Fitting a minibinder to an ArnR1-like winged helix domain

A tyrosine stood out in the middle of this binding site, offering a broad aromatic ring near the end of a helix. It belonged to the target, an ArnR1-like winged helix-turn-helix domain-containing protein from a Nitrososphaerota archaeon, and the sequence used may be just one domain of that protein.

The target: MKYRGRMEIIAMILQTAAEGTTKTRIMYAAYLSFQQVNDYLEFLQENDLLQYENETGFYRVTEKGYTFLRISNELNDLTSFKNSVFNDTFGI

The starting design, a 72-residue minibinder: MSRTEEIIARVREDAEILIEFLILNPEFDIESKIQDFIDNAKDMFGDEINDEIEEVIEEQIERIRERIKEAR

The two are predicted to dock like this:
């Protein structure tokens, strides 16, 4: 399992949940264990990046979460250096 | 669709998603991901899991093992 920074994992989760999705889809799309996905979903909900919709069982990205994802994507573009070893070190 | 049938459909869908994941990502441990599948189902449905649903979960676990054995 290769190392991934927390920001990269959060971005993957928000991308997967952009139009609403289940915990199962998030867990596999972000390559997370059951414990990891629960920890990240709790963190993201506590920080208003993600919300749980009881009616559907879906997680949906909040307005703050969309802003975070946009900024994260822009930062990733600015730091997308040709040396992939450097990118892995930053965990972007 | 009854609640039991709805849960069974979700369990079957989740199992197919896991099968696809394990086929595409052979470095992941099959039994570890099966335990994640079980834990996730119990977390999502809790006390709504009855004997019929448990039977389907067990069937899907064996299906996952069989499908991955054939693929690897």
């Amino acid at each position: 399992m290769k190392y991934r920074g927390r920001m990269e994992i959060i971005a993957m989760i928000l991308q997967t949940a952009a139009e609403g999705t289940t915990k199962t889809r998030i867990m596999y799309a972000a390559y997370l264990s059951f414990q990891q996905v629960n920890d990240y979903l709790e963190f993201l909900q506590e920080n208003d990046l993600l919300q749980y919709e009881n009616e559907t069982g879906f997680y949906r990205v909040t307005e703050k979460g969309y802003t975070f994802l946009r900024i994260s994507n822009e930062l990733n573009d600015l730091t997308s250096f040709k040396n992939s070893v450097f990118n892995d070190t930053f965990g972007i | 669709m009854s609640r039991t049938e709805e849960i069974i459909a979700r369990v079957r869908e989740d199992a197919e998603i896991l099968i696809e994941f394990l086929i595409l990502n052979p470095e992941f441990d099959i039994e570890s991901k099966i335990q994640d599948f079980i834990d996730n189902a119990k977390d999502m449905f809790g006390d709504e899991i009855n004997d019929e649903i448990e039977e389907v979960i067990e069937e899907q676990i064996e299906r996952i093992r069989e499908r991955i054995k054939e693929a690897r």

That tyrosine was the target's Y28, which shared a helical stretch with K23, T24, R25 and M27. A loop carrying Y31, L32 and S33 led on to a helix bearing F34 and N38. The binder faced this surface with its first two helices and the loop between them.

Every structure and outcome here was computed, with the effects judged at a predicted interface, and none was measured. Each trial made one or more swaps in the incumbent, the best design up to that point, and was compared with it. Swaps always name binder residues.

The first trial modeled V56A, which appeared to leave binding about the same. The position lay in the binder's third helix, and neither valine nor the smaller alanine kept any steady contact with the target. The starting design remained the incumbent.

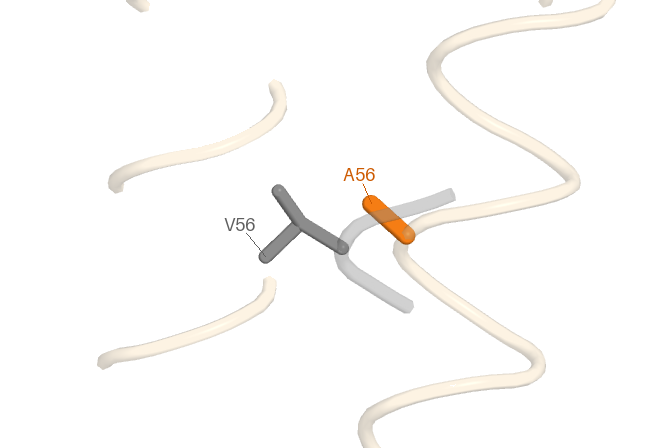
V56A, with no target residue near enough to draw; in all close-ups the old side chain is gray, the new one orange and any target residues blue. In every panel, a dashed line is a polar contact in that particular model; the description keeps to bonds found in a majority of the models.

Next came D43E+M44E, which was predicted to hurt binding. In the binder's second helix, D43 had formed a salt bridge with the target's K23 and rested against F34, while M44 only grazed the target's T24. The variant could not be placed on the target with confidence, so its contacts were unknown. D43E kept its charge, whereas M44E turned a greasy side chain into another acid, perhaps the more disruptive change. Both swaps were dropped.

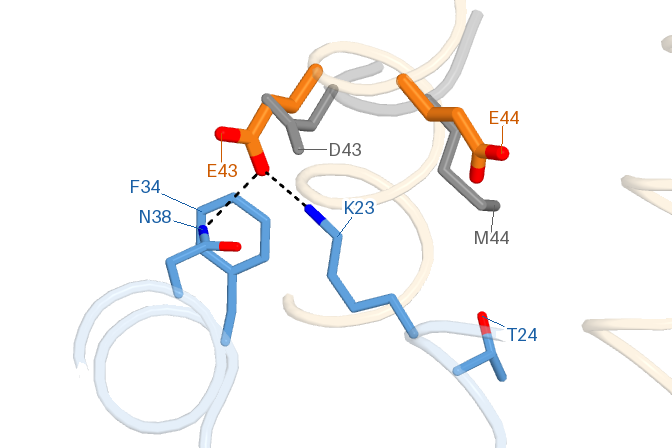
D43E+M44E beside the target's K23, T24, F34 and N38.

The L18A+K33M+M44N variant was a far weaker predicted binder than the incumbent. The binder's L18 and K33 had both leaned on the target's Y28, from the first and second helices, and K33 had also hydrogen bonded to the backbone of the target's L32. Alanine has much less surface than leucine, and a methionine side chain cannot donate that bond. Either loss could explain why no reliable complex emerged, though the polar swap at M44 may have contributed.

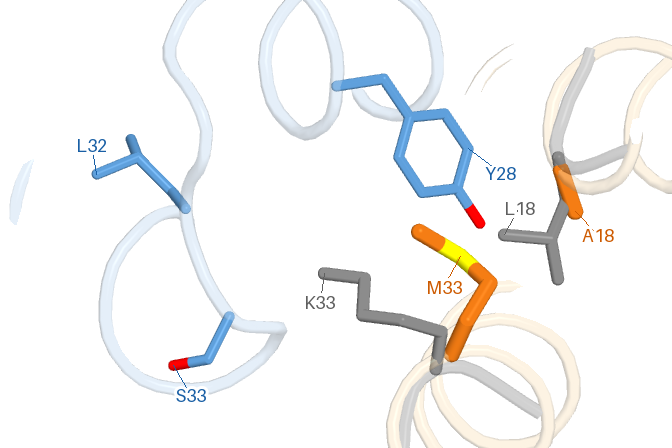
K33M and L18A on the incumbent's pose, with the target's Y28, L32 and S33.

With I17W+N25V+N40Q, modeled binding appeared to fall sharply. The binder's I17, in the first helix, had nestled among the target's T24, R25 and Y28. Its loop residue N25 had brushed the target's Y31, and N40, in the second helix, had hydrogen bonded to T24 while touching F34. Tryptophan may have been too bulky for the isoleucine's niche, but with three swaps and no trustworthy placement, the cause stayed open.

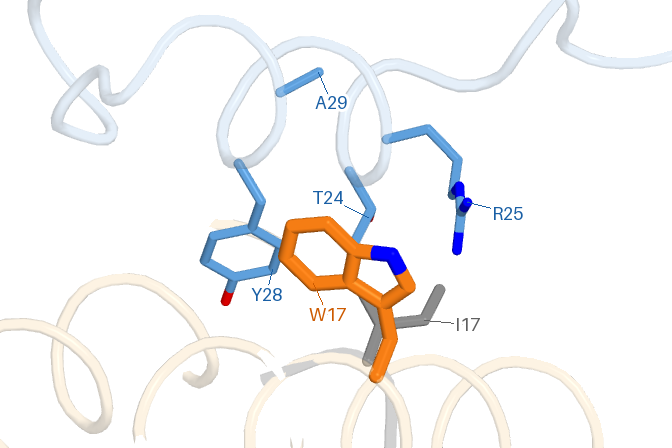
I17W on the incumbent's pose, with the target's T24, R25, Y28 and A29.

Then there was N40M+D43L, which hurt predicted binding badly. Both swaps put hydrophobic side chains next to the target's F34, which might seem a natural match. Yet the original residues had also supplied a hydrogen bond to the target's T24 and a salt bridge to K23. The binding mode became uncertain, suggesting that extra grease could not pay for those polar partners.

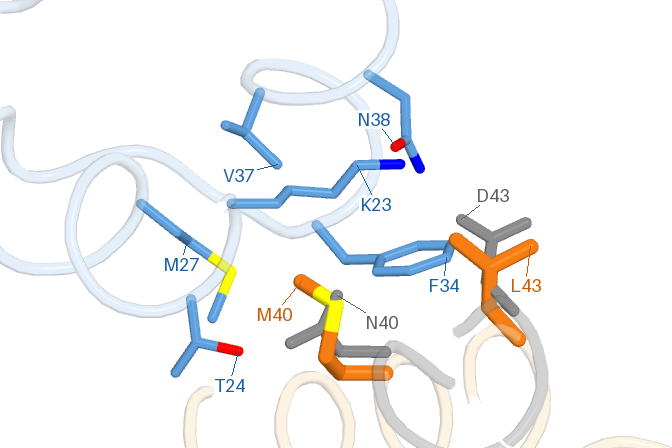
N40M+D43L among the target's K23, T24, M27, F34, V37 and N38.

The R10Q variant was about level with the incumbent in predicted binding. The arginine, in the binder's first helix, had only skimmed the target's T22, T56 and G57, and the shorter, neutral glutamine made no lasting contact. Those glancing touches apparently counted for little. The swap was not kept.

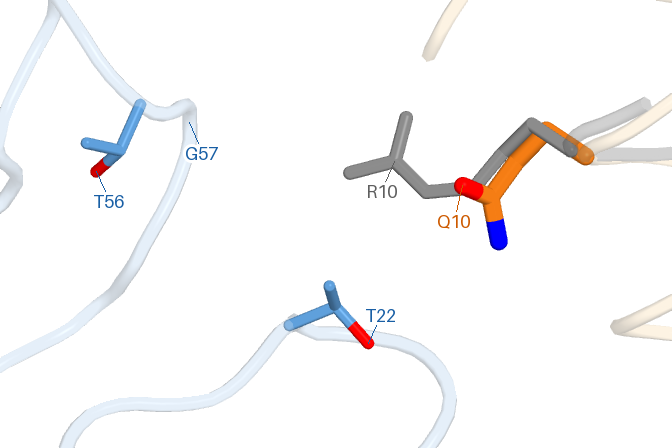
R10Q near the target's T22, T56 and G57.

The following trial modeled I17D+F21Y+D43E, and binding appeared severely impaired. I17D put a short acid where a hydrocarbon had met the target's T24, R25 and Y28. F21Y added a hydroxyl to a first-helix ring that had lain against the target's Y28 and Y31, and D43E lengthened the partner of K23. No dependable arrangement was found. The cost of stripping water from an aspartate at position 17 was a plausible cause, though untested alone.

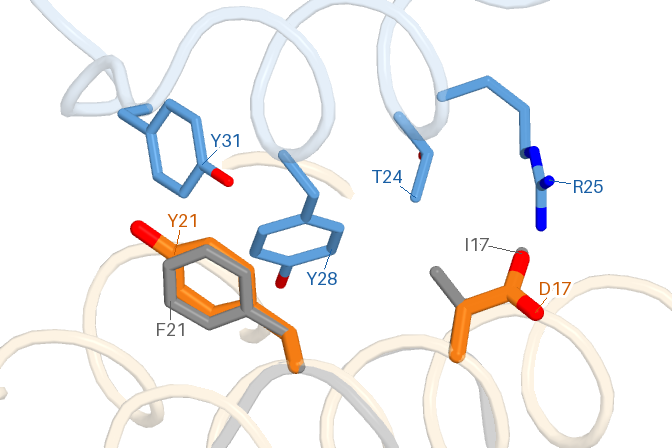
F21Y and I17D on the incumbent's pose, with the target's T24, R25, Y28 and Y31.

Next up was D14Y+L18M+K33F, which did heavy damage to predicted binding. The binder's D14, in the first helix, had hydrogen bonded to the target's T24, while L18 and K33 had flanked Y28. The new rings may have crowded the site, and phenylalanine could not replace lysine's bond to the target's L32 backbone. The model settled on no convincing complex, and the starting design stayed in place.

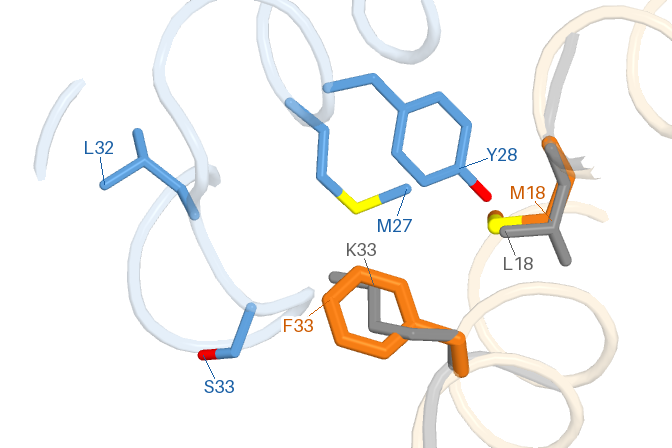
K33F and L18M on the incumbent's pose, with the target's M27, Y28, L32 and S33.

The D39E variant showed no real difference from the incumbent in computed binding. Aspartate at this second-helix position had rested on the target's F34, and glutamate did the same. The extra methylene found no new partner, and the swap was set aside.

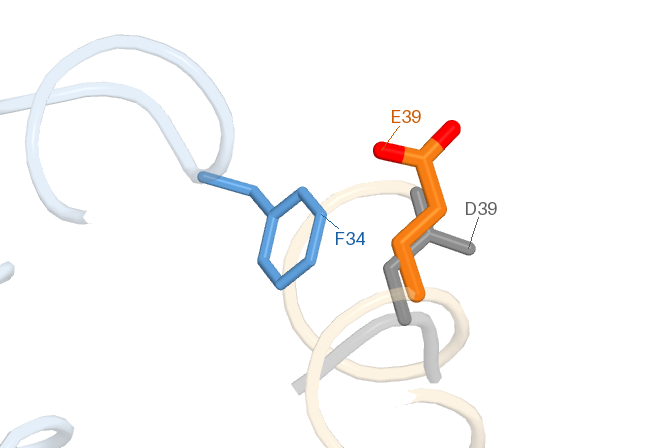
D39E beside the target's F34.

Modeling D14E+F28Q+D43E appeared to enhance binding. The binder's E14 kept the hydrogen bond and close contact with the target's T24. E43 kept the K23 salt bridge and the F34 contact, and added a hydrogen bond to the target's N38, probably thanks to its longer reach. In the binder's loop, F28 had lain against the target's M1 and Y31, whereas Q28 barely reached Y31. The binder's nearby N25 now settled against that tyrosine and hydrogen bonded to it.

No single swap could claim the gain, but the result suggested that the earlier setbacks involving D43E owed more to its companions. All three swaps were carried forward in a new incumbent.

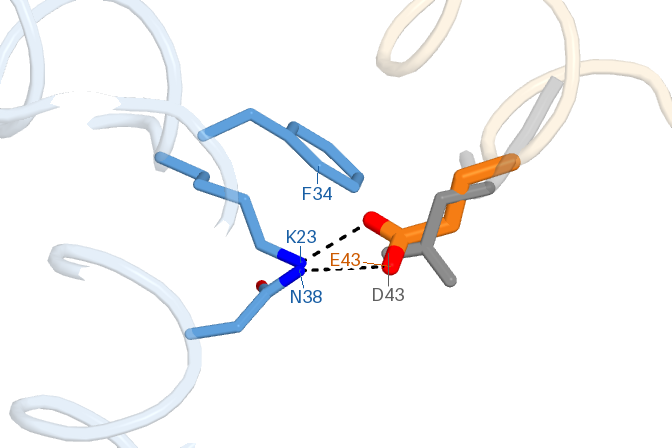
D43E with the target's K23, F34 and N38.

The next swap was A9E, which left predicted binding essentially unchanged. Although it sat in the binder's first helix, neither alanine nor glutamate engaged the target steadily, so the added charge had no evident partner there. It was not adopted.

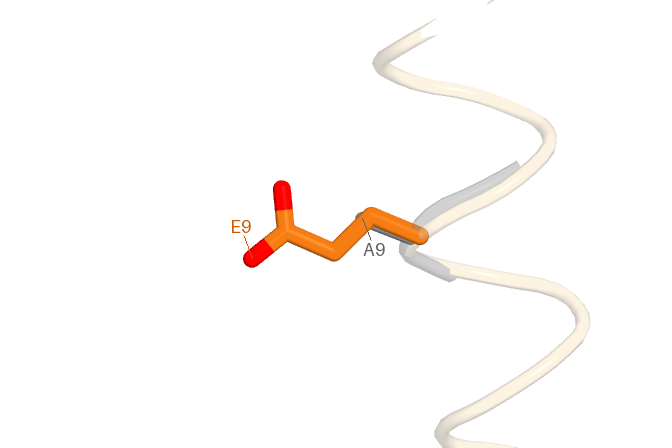
A9E, with no target residue close enough to be drawn.

The I17H+L18Y+D36T variant was a much weaker binder in the model. In this incumbent, I17 and L18 both touched the target's Y28. The binder's D36, in the second helix, sat against the target's M27, S33 and F34 and hydrogen bonded to the F34 backbone. The variant brought more polar rings up to Y28 and removed that carboxylate. Its position on the target was too uncertain to show which mattered more.

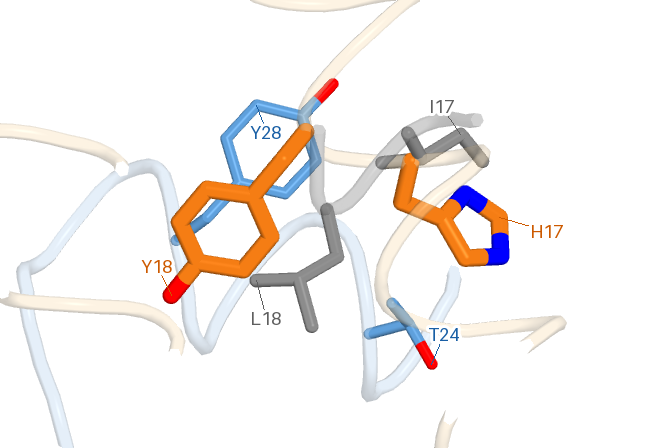
I17H+L18Y beside the target's T24 and Y28.

The same positions were modeled as I17K+L18S+D36L, which appeared to weaken binding drastically. Two hydrophobic neighbors of the target's Y28 became charged or polar, while the acid that had bonded to the F34 backbone became a leucine, whose side chain cannot hydrogen bond. This reversed the chemistry on both patches, a likely reason that no credible complex formed. The incumbent was unchanged.

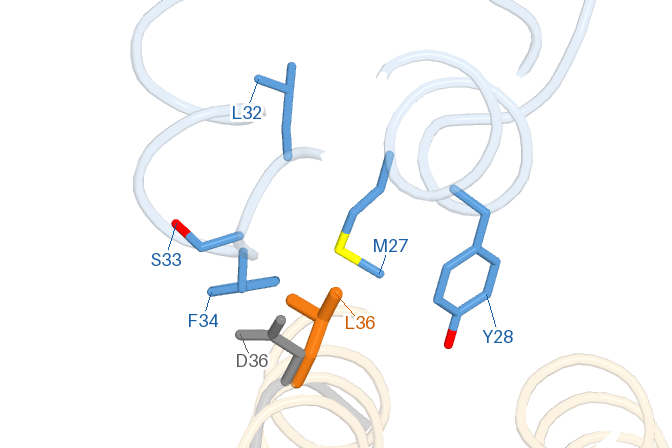
D36L on the incumbent's pose, with the target's M27, Y28, L32, S33 and F34.

That brings us to N40H+V56A, which helped predicted binding greatly. Like asparagine, the binder's H40 hydrogen bonded to the target's T24 and touched F34. A56 stayed clear of the target, and the binder's D36 lost its contact with the target's M27. Since V56A alone had made little difference in the starting design, histidine was the likelier source of the gain. The contacts did not explain its size, though a flat polar ring may fit F34 better while preserving the bond. Both swaps joined the incumbent.

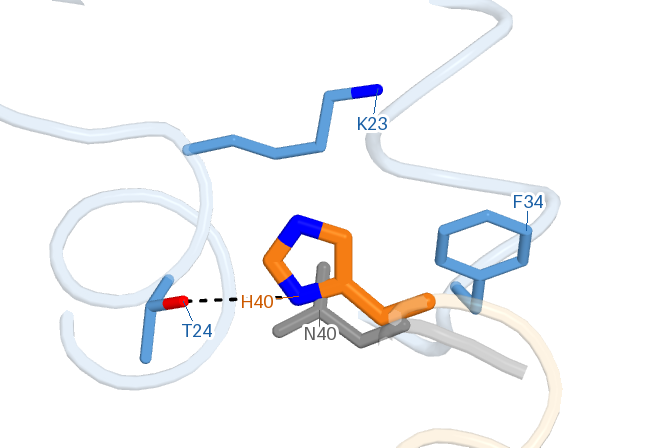
N40H with the target's K23, T24 and F34.

The D36Q variant was far weaker than the incumbent in predicted binding. Aspartate had tucked against the target's S33 and F34 and bonded to the F34 backbone, and this lone swap was enough to leave the placement unresolved. Backbone NH groups at the start of a helix are good partners for a short carboxylate, so the longer, neutral glutamine probably had the wrong reach, the wrong charge or both. That reading also fit the variants carrying threonine and leucine here.

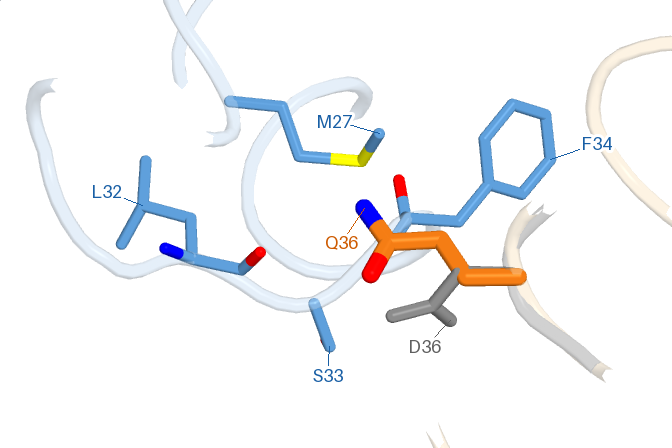
D36Q on the incumbent's pose, with the target's M27, L32, S33 and F34.

Modeled on its own, I17L appeared to improve binding. In this incumbent, isoleucine had touched the target's T24, R25 and Y28, while leucine touched only T24, so the contacts did not account for the gain. Leucine has the same size and hydrophobicity but branches farther from the backbone, and it may have sat more comfortably in the helix or against T24. The variant became the incumbent.

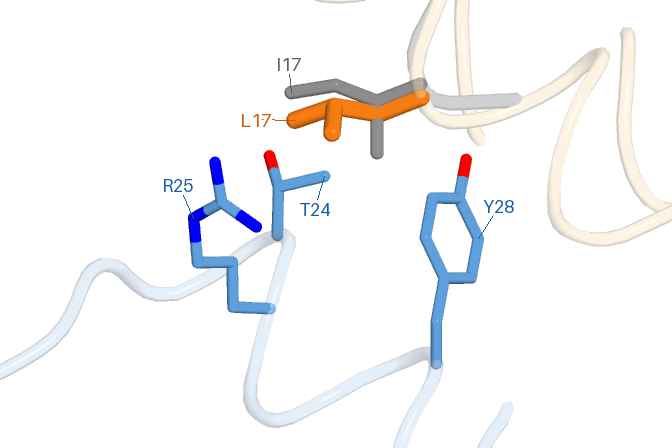
I17L beside the target's T24, R25 and Y28.

Next came L17A+E43K, which cut predicted binding steeply. Alanine removed most of the side chain that had met the target's T24. Lysine put a positive charge opposite the target's K23, where glutamate had made a salt bridge and also bonded to N38. Either repulsion or lost packing could have left the variant without a well-defined position.

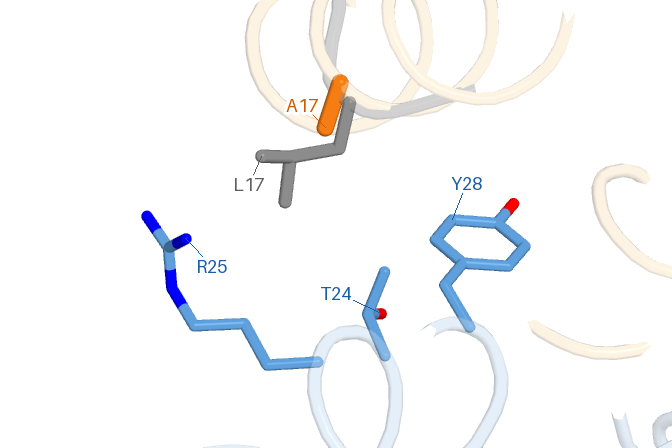
L17A on the incumbent's pose, with the target's T24, R25 and Y28.

The E14D+L17E variant was also modeled, and was a far weaker predicted binder. Both original residues had contacted the target's T24, and the new pair gave no reliable structure of the complex. Aspartate at 14 had bonded to T24 in the starting design, so suspicion fell mainly on L17E. As with I17D, the target's nearby R25 apparently did not make an acid welcome.

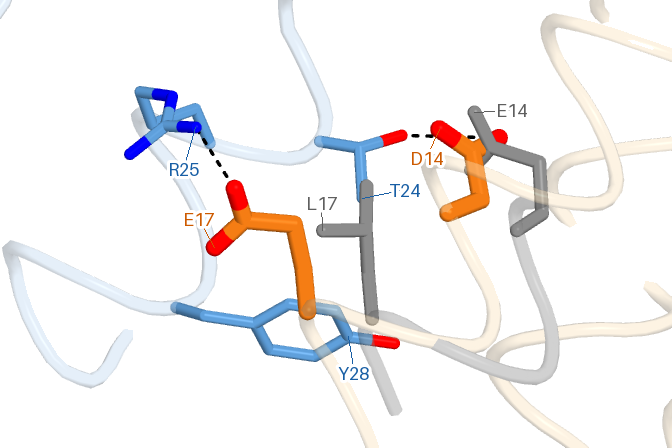
L17E+E14D with the target's T24, R25 and Y28.

With L18F+E43I, modeled binding appeared greatly reduced. Phenylalanine replaced the leucine resting on the target's Y28 with a larger, stiffer group. Isoleucine could offer F34 a hydrophobic surface, but neither the salt bridge to the target's K23 nor the bond to N38. The placement again became doubtful, and the two swaps could not be told apart. Neither was kept.

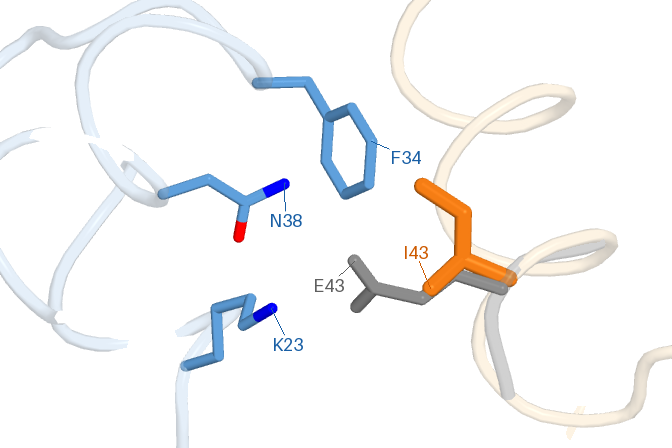
E43I on the incumbent's pose, with the target's K23, F34 and N38.

The best design overall was therefore the one from the I17L trial, carrying D14E+I17L+F28Q+N40H+D43E+V56A. Its interface was predicted with confidence, and its computed binding was far better than the starting design's.

The final sequence: MSRTEEIIARVREEAELLIEFLILNPEQDIESKIQDFIDHAKEMFGDEINDEIEEAIEEQIERIRERIKEAR

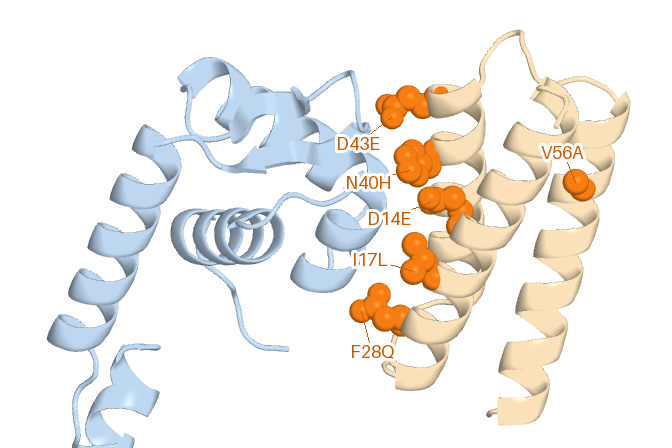
The whole final complex, with the target in pale blue, the binder in pale orange and the side chains that differ from the start as orange spheres.

For this target, the predictions favored hydrophobic side chains along the binder's first helix: leucine at 17 against the target's T24, and L18 and F21 around Y28, with F21 also reaching Y31. Beside them, the best design used an acid at 14 to bond to the target's T24, N25 to bond to Y31, and K33 to lie along Y28 and bond to the L32 backbone. Positions 18, 21, 25 and 33 were only changed in combination, so their individual needs were less certain.

Along the second helix, the predictions favored polar residues that could touch the target's F34 while holding a hydrogen bond or salt bridge. These were aspartate at 36 for the F34 backbone, histidine at 40 for T24, and glutamate at 43 for K23 and N38. Either acid served at 39, and the lone swaps at 9, 10 and 56 mattered little. The models argued against replacing D36, even with glutamine. On the less direct evidence of combined swaps, they also disfavored charged, tiny or aromatic residues at 17, losing the acid at 43, and trading the interface's polar links for hydrophobic bulk.